The target is arsenate reductase (glutaredoxin), from Bacteria candidate phyla.

Target sequence: MNTEFTLWHNPRCTKSRETLQILKDNNKNPIIREYLKDKPSESEIFNILELLKIDTNNKNEVLTIVRQKEKFWNSENIILSELSAKEIIEKLGEFPKGIQRPICIKNNTIAVIGRPPENILPLL

Starting nanobody, numbered sequentially along its chain: QVQLVESGGGLVQPGGRLRLSCAASGFTGEIGFVQWYRQSPGTERELVAAIIFQNNATDYGDSVKGRFTISRDNAKTTVYLEMNSLKPEDTATYYCSAYEGKKQYWGRGTQVTVSS

A model of the two together, with the target as the first chain:
């Protein structure tokens, strides 16, 4: 059985690089999804939320994949506390740098945020 | 002092069921995930099941899929392994393991014996 991994990766992020290294050290060749270069569609974001077991109607759960302290939220005059869960998902599509990384996806059936990177070990 | 204590093992007839517990104590940081392993004499430890505390995602070894279920009690950091439709091949010492960051901890194990 071939196991397929996809990693939502930011090469500038230490946790993302460490998670990639864990995959490589375990002889996995993940598909690298550079979500900052090729923006995910809203459909792709919904899929990743479902794989992470996030209730897309629950704002507090959706916020767990949002990098809330990014400066661009303020520069763009986006006040996350005033947005609905659906509106936050739309903003993640518009501003993908607001998405928490890395995200490790196994066989498009299960996903885990690699924070700490060792959280992906059970998937291997 | 970090401790993982397994319990619930015993002797059961084929087709029977058992519930193992792994009680975690003494952790100062957050547990990232817990795994159940098993080992028979003369063999290497085999991964049985895992639960990731981030989102309660679970995964299973091929030999136990559909028969075993891993779960946790969020309030007490106790992890369970529900074992159904037990076979003689499931006879082993069962160990829980927990990761806290990069550190891996092991329990001393509990014996499961499936025999007529």
């Amino acid at each position: 059985m071939n196991t397929e991994f996809t990693l939502w990766h930011n090469p500038r992020c230490t946790k993302s690089r460490e998670t990639l290294q864990i995959l490589k050290d375990n002889n996995k060749n993940p598909i690298i999804r550079e979500y900052l270069k090729d923006k995910p569609s809203e459909s792709e974001i919904f899929n990743i939320l479902e794989l992470l077991k996030i209730d897309t109607n629950n704002k507090n759960e959706v916020l767990t994949i949002v990098r809330q302290k990014e400066k661009f939220w303020n520069s763009e005059n986006i006040i996350l506390s005033e947005l609905s869960a659906k509106e936050i998902i739309e903003k993640l599509g518009e501003f993908p740098k607001g998405i928490q990384r890395p995200i490790c996806i196994k066989n498009n059936t299960i996903a885990v945020i690699g924070r700490p990177p060792e959280n992906i070990l059970p998937l291997l | 002092q970090v401790q993982l204590v397994e319990s619930g093992g015993g002797l059961v007839q084929p087709g029977g069921r058992l519930r193992l517990s792994c009680a975690a104590s003494g952790f100062t940081g957050e547990i990232g995930f817990v795994q159940w392993y098993r080992q028979s004499p003369g063999t290497e430890r085999e991964l049985v099941a895992a639960i990731i505390f981030q989102n309660n995602a679970t995964d299973y070894g091929d030999s136990v899929k559909g028969r075993f279920t891993i779960s946790r009690d969020n309030a007490k950091t106790t992890v369970y392994l529900e074992m159904n439709s037990l076979k003689p091949e499931d006879t082993a010492t069962y160990y829980c393991s927990a990761y806290e960051g990069k550190k891996q901890y092991w329990g001393r194990g509990t014996q499961v014996t499936v025999s007529s």

Every structure and outcome here is computed, so each verdict reflects a predicted interface rather than an experiment.

## Candidate 1

We begin with Phe33Arg and Asn56Gly, and the modelled interaction gets much weaker. In the starting design, our template, Phe33 in CDR1 rests against the target's Asn119, Leu121 and Pro122, while Asn56 in CDR2 only grazes target Lys53. The candidate has no reliable pose. Putting a charge on a largely nonpolar patch is a plausible cause, but we cannot separate the two changes.

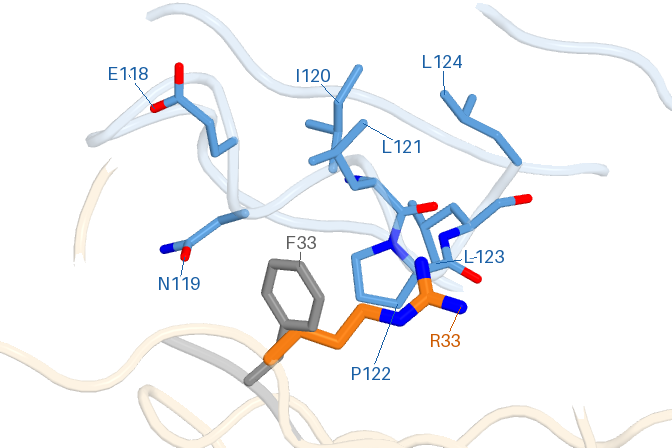
Phe33Arg, laid onto the template's pose near Asn119, Leu121 and Pro122, with the old side chain gray, the new one orange and target residues blue. Dashes in these pictures mark polar contacts in a single prediction; the text counts only contacts that most of the models share.

## Candidate 2

Next comes Gly101Ala in CDR3, which is predicted to be advantageous. The glycine just brushes target Glu118, and the alanine makes no steady contact, although the binder's Tyr99 now packs against Glu118. Alanine allows fewer backbone conformations than glycine, so it may help by steadying the loop. Ala101 joins the template.

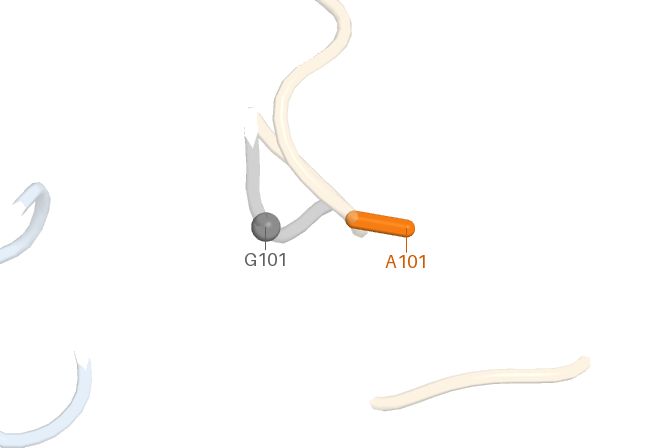
Gly101Ala, with no target residue close enough to be drawn.

## Candidate 3

With Gln35Ser and Gln54Asn, the modelled interaction weakens sharply. In the template, Gln35 in CDR1 hardly reaches target Pro122, but Gln54 in CDR2 both packs against target Ile113 and hydrogen-bonds to its backbone. Asparagine offers the same amide on a shorter arm and may fall short. With two changes and no dependable pose, that remains a guess.

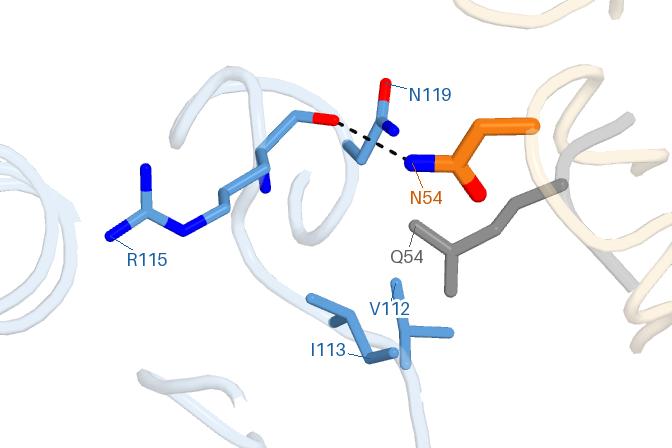
Gln54Asn beside the target's Val112, Ile113 and Arg115.

## Candidate 4

Asp59Gln, in CDR2, is predicted to be very damaging. Asp59 forms a salt bridge with target Lys106 and lies against Ile110, whereas the neutral glutamine only skims those residues, Pro122 and Leu123. The binder's Ile52 also loses target Leu123 and Tyr99 loses Glu118, though Phe33 gains contact with Asn119. In this setting, glutamine seems to give up an anchor without finding another.

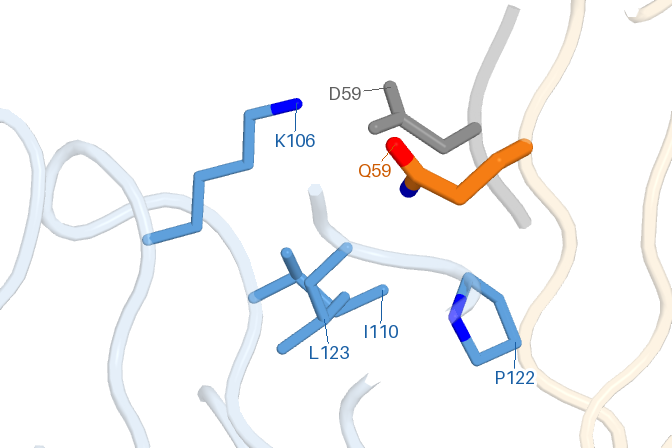
Asp59Gln among the target's Lys106, Ile110, Pro122 and Leu123.

## Candidate 5

Now we pair Ile52Val with Lys102Tyr, and the modelled interaction is far weaker. The template's Ile52, in CDR2, sits in a hydrophobic cluster of target Val112, Pro122 and Leu123, and Lys102 in CDR3 lies against target Glu118. Valine may underfill the cluster, and tyrosine removes a positive charge beside an acid. Either could explain why no trustworthy pose emerges.

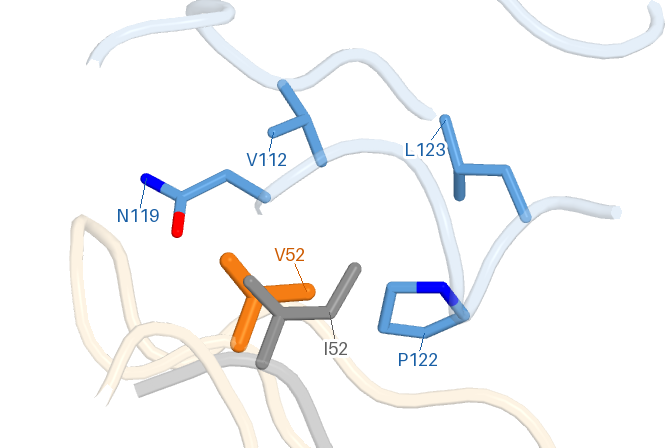
Ile52Val facing the target's Val112, Pro122 and Leu123.

## Candidate 6

Asp59Asn together with Tyr99Arg makes the modelled interaction stronger. Position 59 trades the salt bridge to target Lys106 and the Ile110 contact for a hydrogen bond to the backbone of Pro122, which an amide can donate and a carboxylate cannot. In CDR3, Arg99 keeps the tyrosine's contact with target Glu118 but not its packing on Leu121. The binder's Ala50 also settles against Pro122.

Notice that the salt bridge is dispensable here. A positive charge near Glu118 may help too, but we cannot divide the credit. Both changes enter the template.

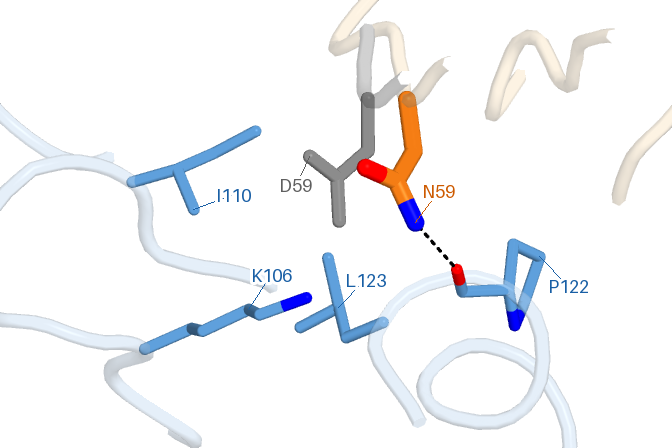
Asp59Asn near the target's Lys106, Ile110, Pro122 and Leu123.

## Candidate 7

The prediction for Ile52Leu is heavily damaging. Leucine still meets target Val112 and Pro122 but misses Leu123. Elsewhere in the binder, Ala50 leaves Pro122, and Asn55 loses its hydrogen bond to the backbone of target Leu52. New contacts, from Asn55 to Lys53 and from Ala101 to Pro116, do not compensate. Leucine is the same size as isoleucine but branches one carbon farther out, so this site appears to read shape as well as hydrophobicity.

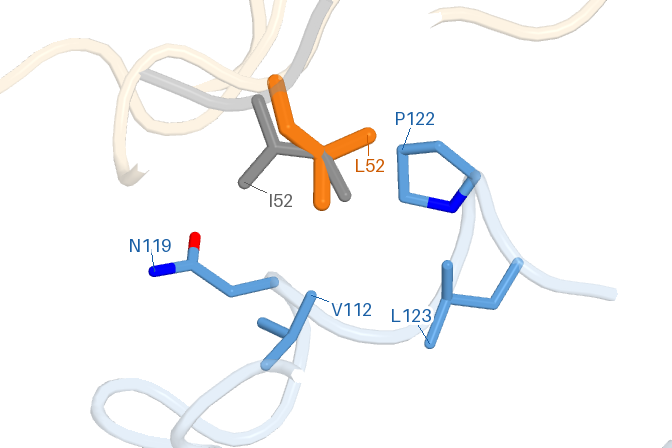
Ile52Leu against the target's Val112, Pro122 and Leu123.

## Candidate 8

When we combine Gly32Ser and Asn55Glu, the modelled interaction becomes much weaker. Gly32 in CDR1 lies at the edge of target Asn119. Asn55 in CDR2 does more, packing against target Leu52 and hydrogen-bonding to the backbones of Leu52 and Ala111. Glutamate is longer and its side chain cannot donate hydrogen bonds, which could undo that arrangement. The candidate has no credible pose, and the serine may share the blame.

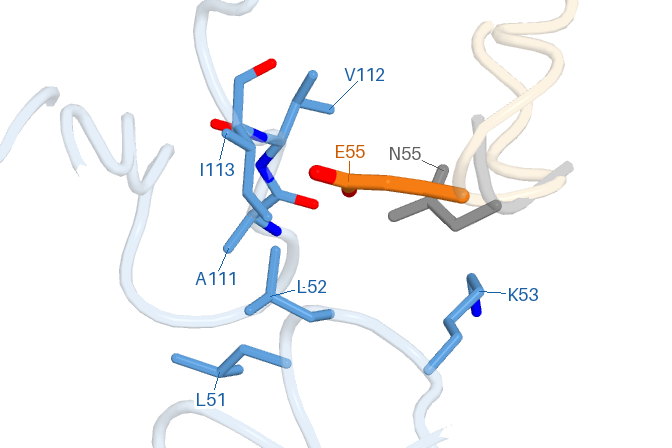
Asn55Glu, laid onto the template's pose near the target's Leu52, Lys53 and Ala111.

## Candidate 9

Asn59Gln with Ala101Glu is predicted to be advantageous. Position 59 gives up its bond to the backbone of target Pro122, and the longer glutamine instead hydrogen-bonds to Lys106 and packs against Leu123. Where Ala101 only brushed target Glu118, Glu101 rests on Pro116. The binder's Asn55 adds a contact with target Lys53. We carry both changes forward.

Recall that Gln59 was damaging in candidate 4. It now comes with Arg99 and Glu101, which suggests that its fit depends on how the rest of the binder sits. Neither change is isolated here.

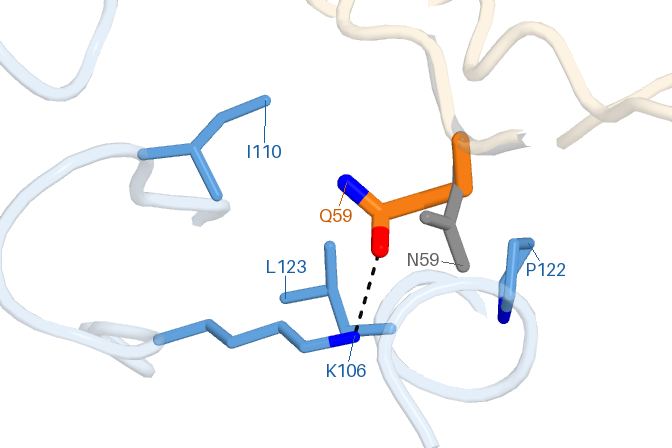
Asn59Gln beside the target's Lys106, Pro122 and Leu123.

## Candidate 10

For Gln54Leu and Glu101His, the modelled interaction weakens greatly. Leucine could in principle pack against target Ile113, but its side chain cannot make glutamine's hydrogen bond to that backbone. Histidine puts a ring where Glu101 meets target Pro116. No pose is predicted with confidence, so the missing hydrogen bond is only one possible cause.

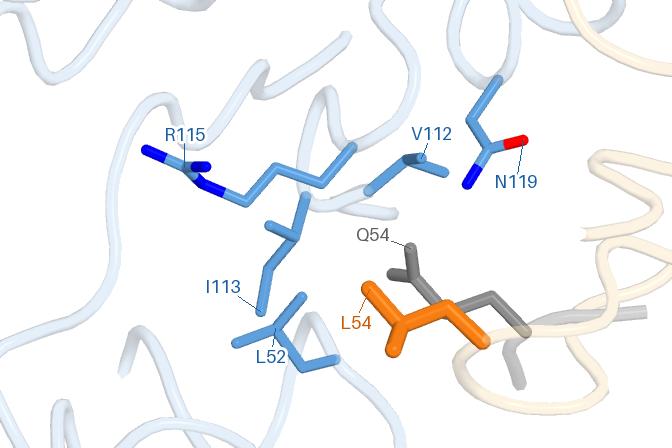
Gln54Leu near the target's Val112, Ile113 and Arg115.

## Candidate 11

Ile52Thr and Ala57Arg are together predicted to be severely damaging. Threonine keeps isoleucine's branch point, but it is smaller and would bring a hydroxyl to the target's Val112, Pro122 and Leu123. Ala57, in CDR2, fits against target Ile110, where a long, charged arginine may find little room. Both put polar groups at nonpolar contacts, which may be why the candidate finds no reliable pose.

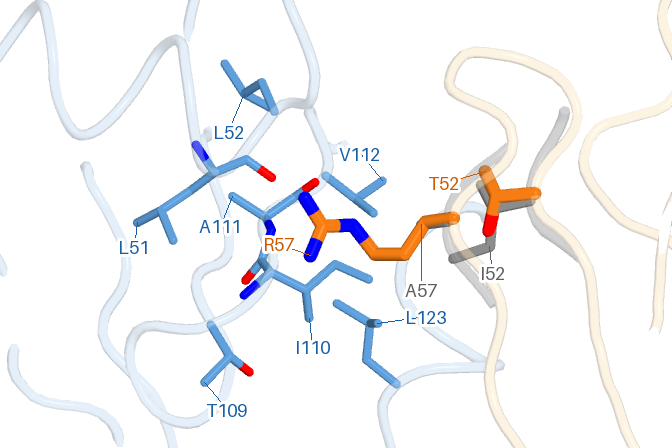
Ile52Thr and Ala57Arg, laid onto the template's pose near the target's Ile110, Val112 and Leu123.

## Candidate 12

Arg99Tyr restores the starting residue, and the modelled interaction gets far weaker. Locally this is surprising, since Arg99 now only skims target Glu118 and Leu121, while tyrosine packs against Leu121. But look across the interface: the binder's Ile52 loses Leu123, Gln59 loses its hydrogen bond to Lys106, and Glu101 loses Pro116. Phe33 gains target Asn119 and Lys102 forms a salt bridge with target Glu18, hinting that the binder has shifted.

This single change shows that arginine matters in the present template, perhaps by holding the pose through its charge or its effect on CDR3.

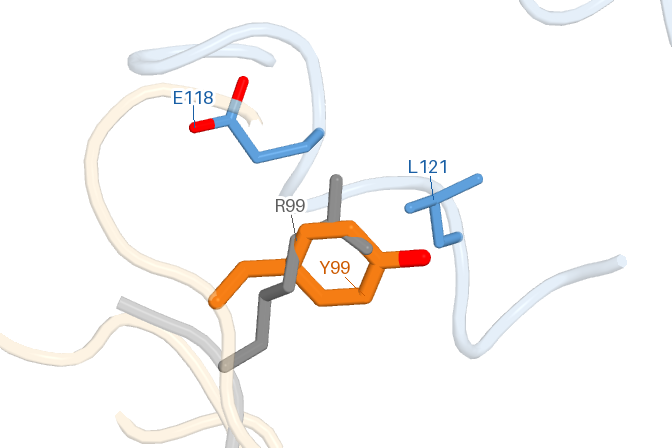
Arg99Tyr next to the target's Glu118 and Leu121.

## Candidate 13

Here we have Ile52Val with Gln54Glu, and a much weaker modelled interaction. Valine again takes a carbon from the contact with target Val112, Pro122 and Leu123. Glutamate keeps glutamine's shape but lacks its hydrogen-bond donor, which may matter at the backbone of target Ile113. There is no convincing pose to tell us which costs more.

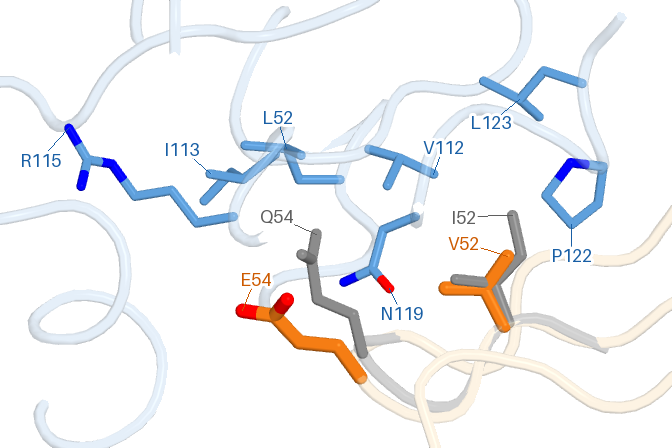
Ile52Val and Gln54Glu, laid onto the template's pose near the target's Val112, Ile113, Pro122 and Leu123.

## Candidate 14

On its own, Phe33Ser is predicted to be damaging. The phenyl ring covers target Leu121 and Pro122, while serine scarcely reaches Pro122. The binder's Arg99 now packs against Leu121 and Lys102 against Glu118, but Asn55 loses target Lys53. The likely cost is the nonpolar surface that the ring buried, for which those new contacts seem an incomplete substitute.

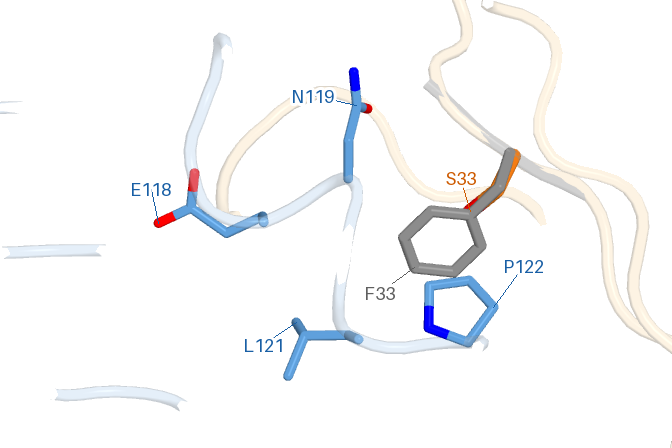
Phe33Ser beside the target's Leu121 and Pro122.

## Candidate 15

Phe33Trp plus Arg99Phe leaves the modelled interaction far weaker. Tryptophan may be too bulky for the place Phe33 occupies on target Leu121 and Pro122. Phenylalanine at 99 removes the charge near target Glu118, as tyrosine did, and that alone might account for the result. Without a dependable pose, we cannot judge the tryptophan separately.

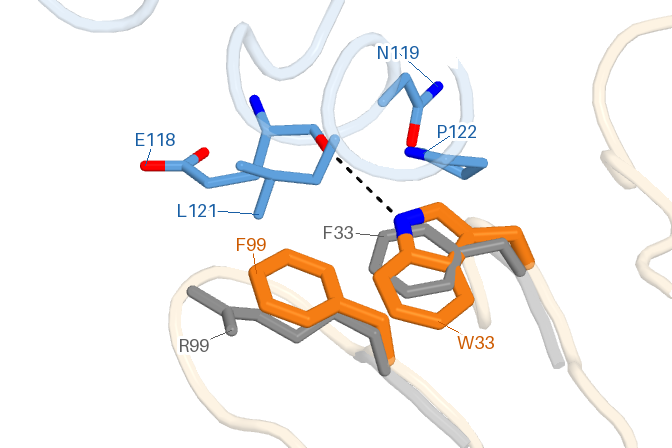
Phe33Trp and Arg99Phe near the target's Glu118, Leu121 and Pro122.

## Candidate 16

With Gly32Ala, the modelled interaction gets weaker. Both residues only graze target Asn119, so the local contact does not explain it. Farther away, the binder's Asn55 loses Lys53 and Glu101 loses Pro116. Glycine may permit a CDR1 backbone shape that a side chain disfavors.

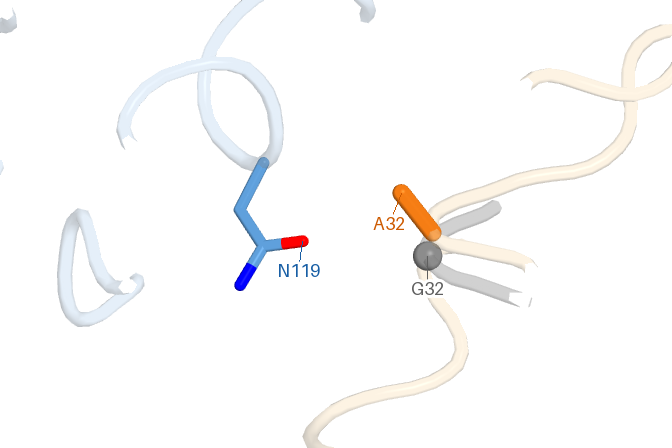
Gly32Ala beside the target's Asn119.

## What this target wants

The best design is candidate 9, which differs from the start by Asp59Gln, Tyr99Arg and Gly101Glu. Its modelled interaction is much stronger than the starting design's, and its interface is predicted with confidence.

Final sequence: QVQLVESGGGLVQPGGRLRLSCAASGFTGEIGFVQWYRQSPGTERELVAAIIFQNNATQYGDSVKGRFTISRDNAKTTVYLEMNSLKPEDTATYYCSAREEKKQYWGRGTQVTVSS

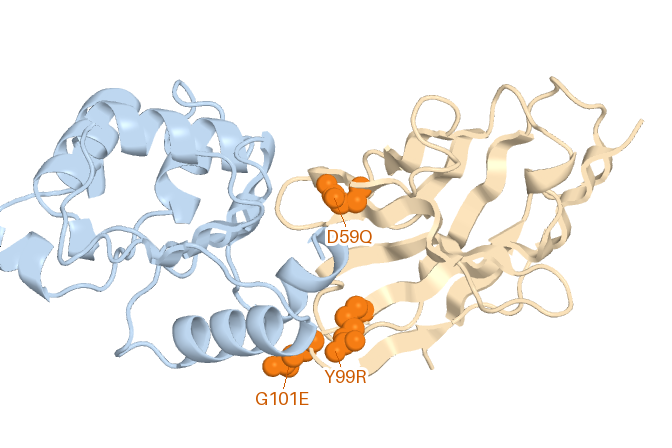
The final complex, with the target pale blue, the binder pale orange and the side chains that differ from the start as orange spheres.

The predictions favor a closely fitted hydrophobic center. The binder's Ile52 meets target Val112, Pro122 and Leu123, and Phe33 covers Leu121 and Pro122. Small alanines at 50 and 57 lie against Pro122 and Ile110.

Around that center, they favor neutral amides. Gln54 hydrogen-bonds to the target backbone at Ile113, and Asn55 does so at Leu52 and Ala111, although we only see these two replaced alongside other changes. Gln59 reaches Lys106 and Leu123, but is favored only in the company of Arg99 and Glu101.

In CDR3, the preferred arrangement has Arg99 near target Glu118, Lys102 in a salt bridge with that same acid, and Glu101 against Pro116. Arginine is favored at 99 despite touching the target so lightly.

On the predicted evidence, avoid reshaping Ile52, shrinking Phe33, adding a side chain at Gly32 or putting an aromatic ring at 99, and be wary of disturbing the amides at 54 and 55.